Biochemist: The target is a PIN domain-containing protein from Betaproteobacteria: MISILLDTSYLITLADPGRAHHETAKRYLREALAQGCPLYLSAVVASEFQVGQPVSDLPLRNFHVLPFNIDHAMTSGNFMRVLSRDTGDDRVAVKDDVKLLAQMVCESITHILTEDSNTLVKYLGRLRDQGQASAQAIVLAEGFDAAWFNGGQKHLLDE

The starting minibinder is: DEELLKKLAIEFQVVMFPMFSPSANYRGVLPEIEALIERIEAHPEVAGRPEMKEKLARLRRKQAELKEKVRRQEAEAARQ

Here is the predicted structure of the unmutated complex.
């Protein structure tokens, strides 16, 4: 069974019927609830979401609310030290993405749901290549794939 | 009927997820709320349960809220 961190872009997409991937976001929520997958709301995501909408309006009973603690902060800083930010990536966005990746590693969260976060997916991949993370990103722009819920790996043959 | 209750509870959580965008297509969401209300009411053994009566009341309240949001969006568009 997978555990899922909810990225800000996923929550915005789920909350907006006008967004292109809204139906896919709903399908992932439906399947995660049906499977009993733990859903995590990070304080980092909550602070971003609060800028536009009250976090208290979210169905918080469905989520494990995850504070950003000192272990998360130290791991995030270590990740920033070993990653090189590509020219053209927004510095603030990369820092916030890496905080979420640090939380996933510290808390052993296996997956993150995101709409189309090129930087999140890219930097997660680099951490995986370095042996620093094993988590995976579920990207709404790629469509719904029920295979994510069958044992937690989309590709079981990595050899 | 426990399977049906579980499926309806999941659909309730999906359909009732808050909508936060002023540009949201509230008109497109109304059929989903109405369909869930109809699905629950088609099963009297489920609809009569206290927890389902409460969910129905919340769905009808949300329906009324969305209808008002649609009315406001259309009134604003007509002024432009």

Structural biologist: Every structure and binding outcome we discuss is computed rather than measured.

Biochemist: Are E11Y and V14L together likely to harm binding?

Structural biologist: Yes, severely, the predictions say. In the starting binder's first helix, Glu11 forms a salt bridge with target Arg30, and Val14 nestles against target Lys26, Leu29 and Arg30. The variant has no reliable bound arrangement. Lost charge or added bulk could be responsible.

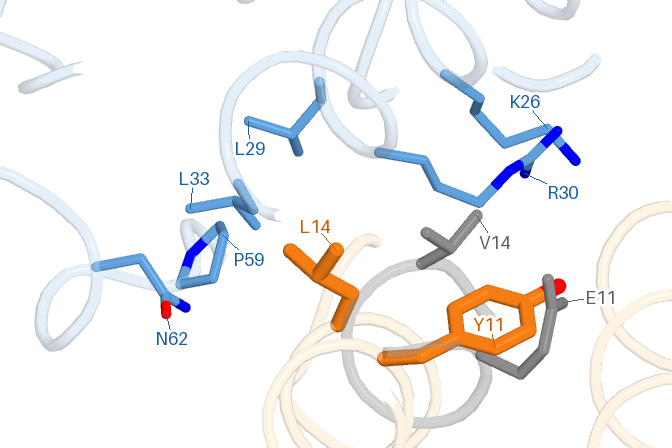
V14L and E11Y, with old side chains gray, new ones orange, and target residues including Lys26, Leu29 and Arg30 blue. Each close-up shows one of several predicted models, with close polar atoms joined by dashes; the text follows the consensus of the predictions, so the two can differ.

Biochemist: Imagine the starting design with only F17M and N25H. How would its affinity compare?

Structural biologist: Predicted affinity is lower. Phe17, in the binder's loop, touches target Leu14, Ala15, Leu58 and Pro59; methionine keeps only Leu14 and Pro59. Binder His25 sits more firmly against target Pro17 than asparagine does, but packing is lost elsewhere. The starting design remains our baseline.

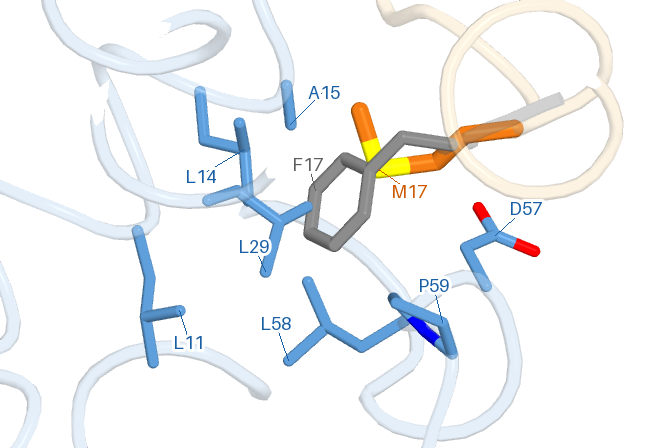
F17M beside target Leu14, Ala15, Leu58 and Pro59.

Biochemist: Suppose someone swaps in F20Y. Is that an upgrade?

Structural biologist: Yes, a predicted upgrade, and it becomes the baseline. This loop residue gives up contact with target Phe49, Asp57 and Leu58, keeps Ala15 and Gln53, and gains Gly52. Its backbone hydrogen bond moves from target Gln53 to the backbone of Ala15, suggesting that the more polar ring reseats the loop.

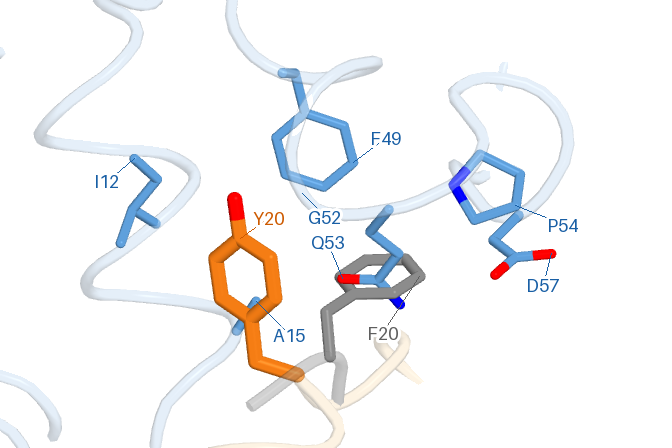
F20Y with target Ala15, Phe49, Gly52 and Gln53.

Biochemist: Is F17E with Y20Q likely to hurt?

Structural biologist: Yes, the computed penalty is large, and no convincing complex emerges. Both aromatic rings leave the binder's loop. Putting a charge against target Leu14 and Leu58 is plausibly costly, though the substitutions' effects cannot be separated.

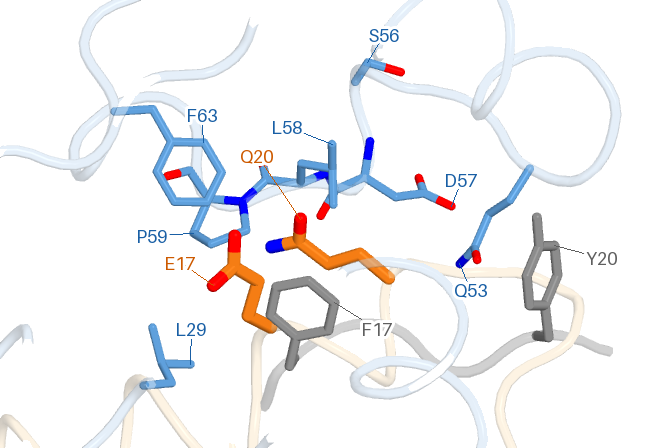
F17E and Y20Q laid onto the earlier pose, near target Gln53, Leu58 and Pro59.

Biochemist: How would a variant with F17W and P18I compare with the baseline?

Structural biologist: Its expected affinity is lower. Binder Trp17 loses target Ala15 but reaches Leu11, Leu29 and Phe63. Binder residue 18 leaves target Asp57, Leu58 and Pro59 for Pro17 and His22, and binder Tyr20 loses its hydrogen bond to target Ala15. The loop's rearrangement may outweigh the bigger ring's reach.

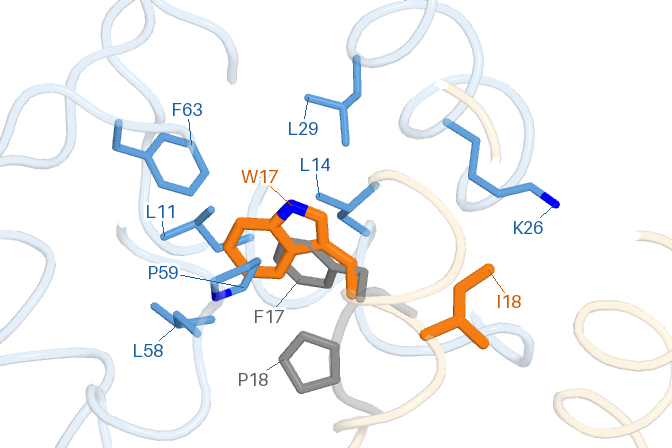
F17W and P18I with target Leu11, Leu14, Leu29, Pro59 and Phe63.

Biochemist: Would F17Y alone be an upgrade?

Structural biologist: No, it is modelled as a major downgrade. The ring touches the same target residues, but backbone hydrogen bonds from binder Met19 to target Gln53 and binder Tyr20 to target Ala15 disappear. Perhaps accommodating a hydroxyl in this greasy patch displaces the loop.

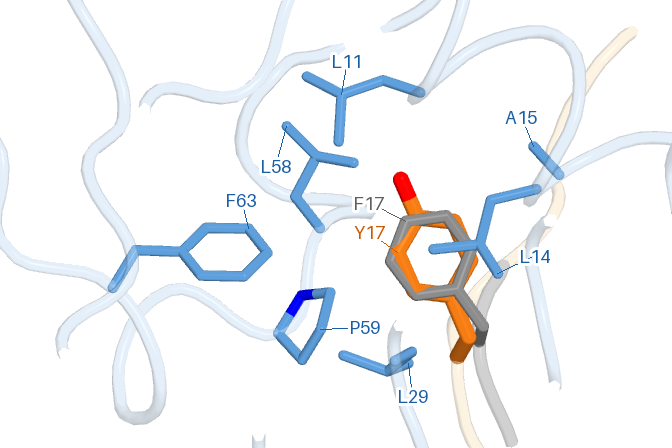
F17Y among target Leu14, Ala15, Leu58 and Pro59.

Biochemist: Is V14Y likely to be harmful?

Structural biologist: Yes, it is predicted to be very harmful, leaving the binder's placement uncertain. Binder Val14 lies against the target helix bearing Lys26, Leu29 and Arg30, where there is probably too little room for tyrosine.

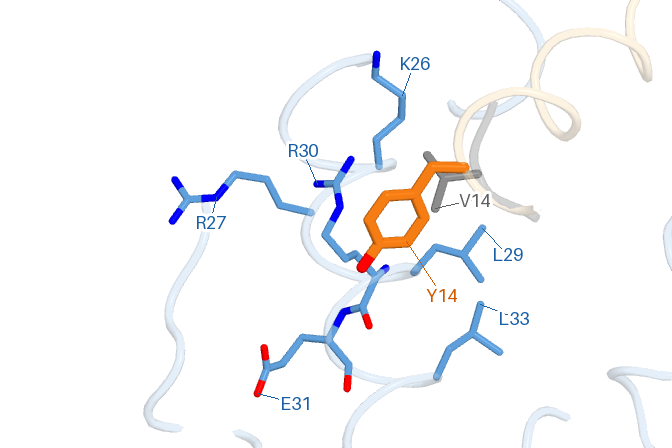
V14Y superimposed on the earlier pose, beside target Lys26, Leu29 and Arg30.

Biochemist: Picture the baseline with just F17L. What happens to affinity?

Structural biologist: Computed affinity falls sharply. Leucine keeps target Leu14 and Pro59 and gains Leu29, but loses Ala15 and Leu58. Binder Tyr20 also comes away from target Gly52 and Gln53. Hydrophobicity alone seems insufficient without phenylalanine's flat shape.

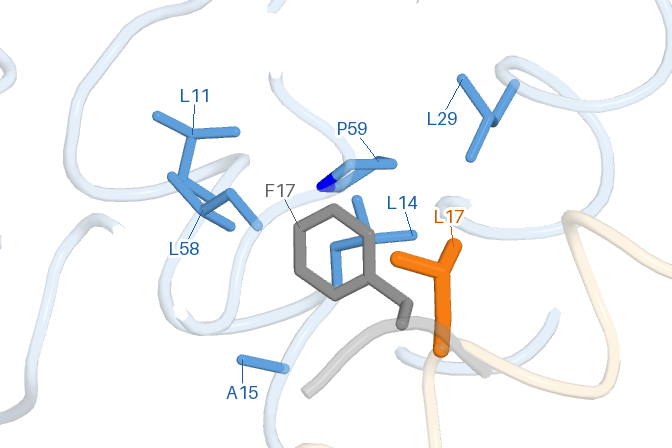
F17L with target Leu14, Leu29, Leu58 and Pro59.

Biochemist: Suppose E11Q and F17M go in together. An improvement?

Structural biologist: No, a steep predicted decline, with no dependable docking arrangement. Glutamine lacks the charge that pairs with target Arg30, and methionine lacks the ring that covers the patch around target Leu14. Either loss could matter.

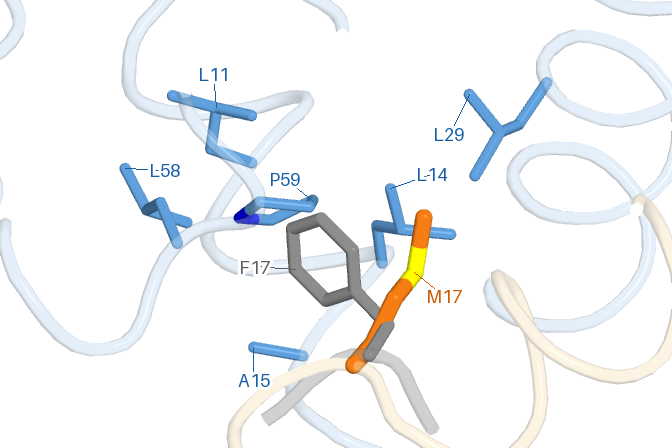
F17M laid onto the earlier pose, near target Leu14, Leu58 and Pro59.

Biochemist: Would F17I damage binding?

Structural biologist: Yes, badly, according to the predictions. Isoleucine holds target Leu14 and Pro59 but misses Ala15 and Leu58, and binder Glu11, Gln13 and Pro18 lose some packing. A short, branched side chain apparently cannot fill the ring's space.

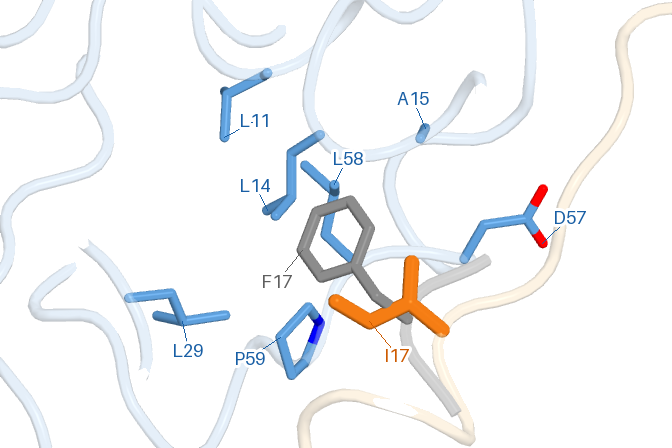
F17I beside target Leu14, Ala15, Leu58 and Pro59.

Biochemist: Imagine Q13S combined with V14Q. How does that compare?

Structural biologist: Expected affinity is far lower, and the complex cannot be modelled reliably. In the baseline, binder Gln13 rests on target Leu33 and hydrogen-bonds to Asn62. Serine may be too short for that, while glutamine at binder position 14 brings a longer, polar group into valine's niche.

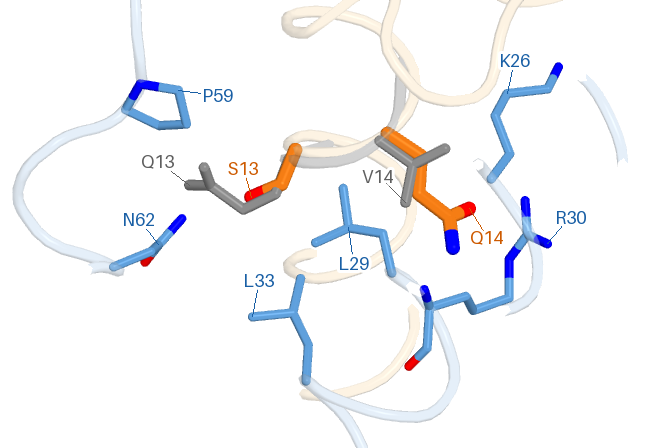
V14Q and Q13S overlaid on the earlier pose, with target Leu29, Arg30, Leu33 and Asn62.

Biochemist: Would swapping in F17M and N25L be an upgrade?

Structural biologist: No, a large computed downgrade. The variant replaces both the Phe17 ring and binder loop residue Asn25, which only grazes target Pro17. It has no trustworthy bound structure, so contacts cannot apportion the loss.

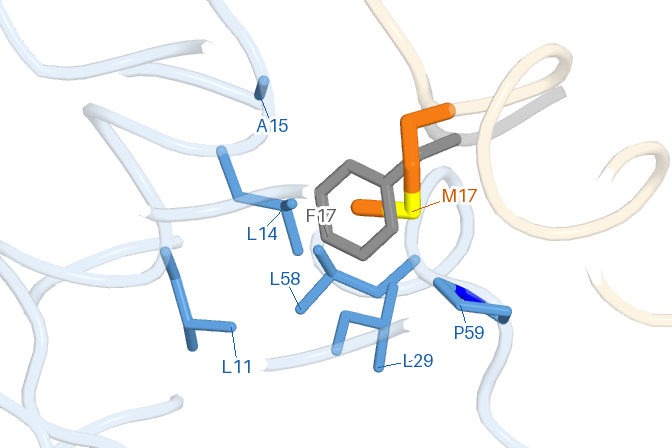
F17M among target Leu11, Leu14, Leu58 and Pro59.

Biochemist: Are Q13E and N25A likely to be harmful?

Structural biologist: No, they are predicted to help, and both join the baseline. Binder Glu13, similar in shape to glutamine, retains the contact with target Leu33 and the hydrogen bond to Asn62. Binder Ala25 settles against target Pro17 as binder Met19 leaves it. These modest shifts don't clearly explain the gain.

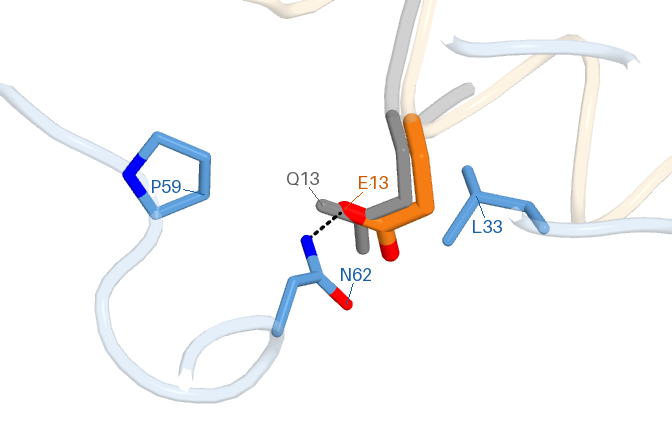
Q13E with target Leu33, Pro59 and Asn62.

Biochemist: Take that baseline with F17M and E32N. Where does affinity land?

Structural biologist: Much lower, by prediction. Methionine again misses target Ala15 and Leu58. In the binder's second helix, Asn32 removes a negative charge near target Glu23, but also the salt bridge to target Lys26, which it merely brushes.

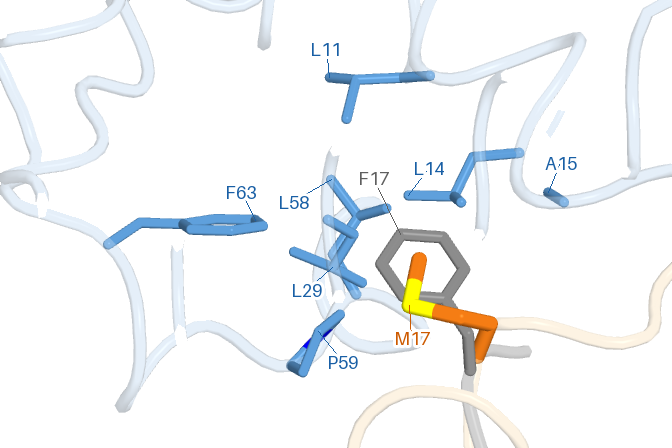
F17M near target Leu14, Leu58, Pro59 and Phe63.

Biochemist: Suppose someone introduces K6R and A24G. Is that an upgrade?

Structural biologist: Yes, a computed upgrade, and both are kept. Lys6, in the binder's first helix, has no lasting target contact, whereas arginine leans on target Ala34 and hydrogen-bonds to its backbone. Binder loop position 24 makes no consistent contact either way, but glycine's flexibility could contribute too.

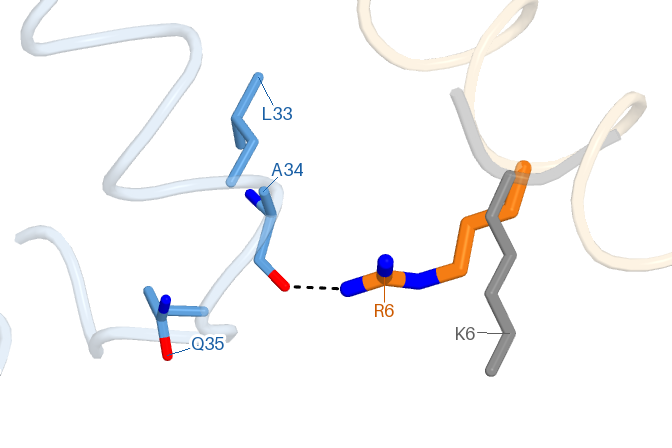
K6R beside target Leu33, Ala34 and Gln35.

Biochemist: Is P18A likely to hurt binding?

Structural biologist: Yes, the expected harm is large. Binder Pro18 rests against target Asp57 and Pro59, whereas alanine only skims target Leu14, Ala15, Pro17 and His22. Binder Tyr20 loses its backbone hydrogen bond to target Ala15. Proline's rigidity probably holds the loop in register.

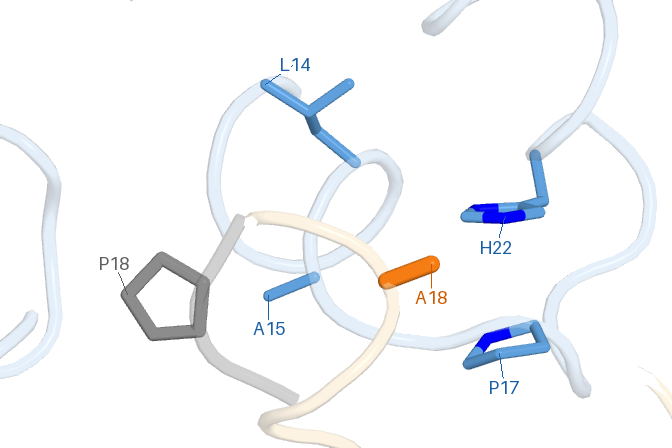
P18A with the old binder laid onto the new pose, near target Leu14, Ala15, Pro17 and His22.

Biochemist: Which design comes out best overall?

Structural biologist: The one carrying K6R, Q13E, F20Y, A24G and N25A. Its interface is confidently modelled, and its predicted binding is far better than the starting design's: DEELLRKLAIEFEVVMFPMYSPSGAYRGVLPEIEALIERIEAHPEVAGRPEMKEKLARLRRKQAELKEKVRRQEAEAARQ

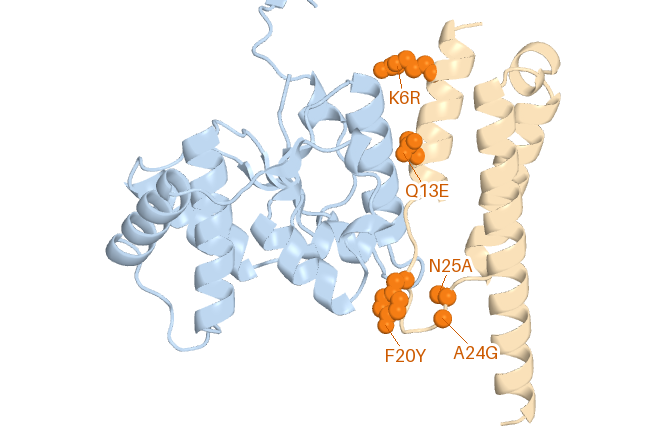
The final complex, with the target pale blue, the binder pale orange and side chains that differ from the start as orange spheres.

Biochemist: So what does this target want from a binder?

Structural biologist: The predictions favor a precisely shaped binder loop. Phe17 covers the hydrophobic patch of target Leu14, Ala15, Leu58 and Pro59, rigid Pro18 sits beside it, and Tyr20 lies against target Gln53 while bonding backbone to backbone with target Ala15.

Along the binder's first helix, they favor compact, hydrophobic Val14, with Ile10 also contacting the target helix. The best design pairs acidic binder Glu11 and Glu32 with target Arg30 and Lys26, and hydrogen-bonds binder Glu13 and Arg6 to target Asn62 and Ala34. Those polar positions, like the small residues at binder 24 and 25, change only in paired substitutions, so their individual worth is uncertain.

The predictions argue most directly against tyrosine at binder position 14, alanine at 18, and even such conservative replacements for Phe17 as tyrosine, leucine or isoleucine.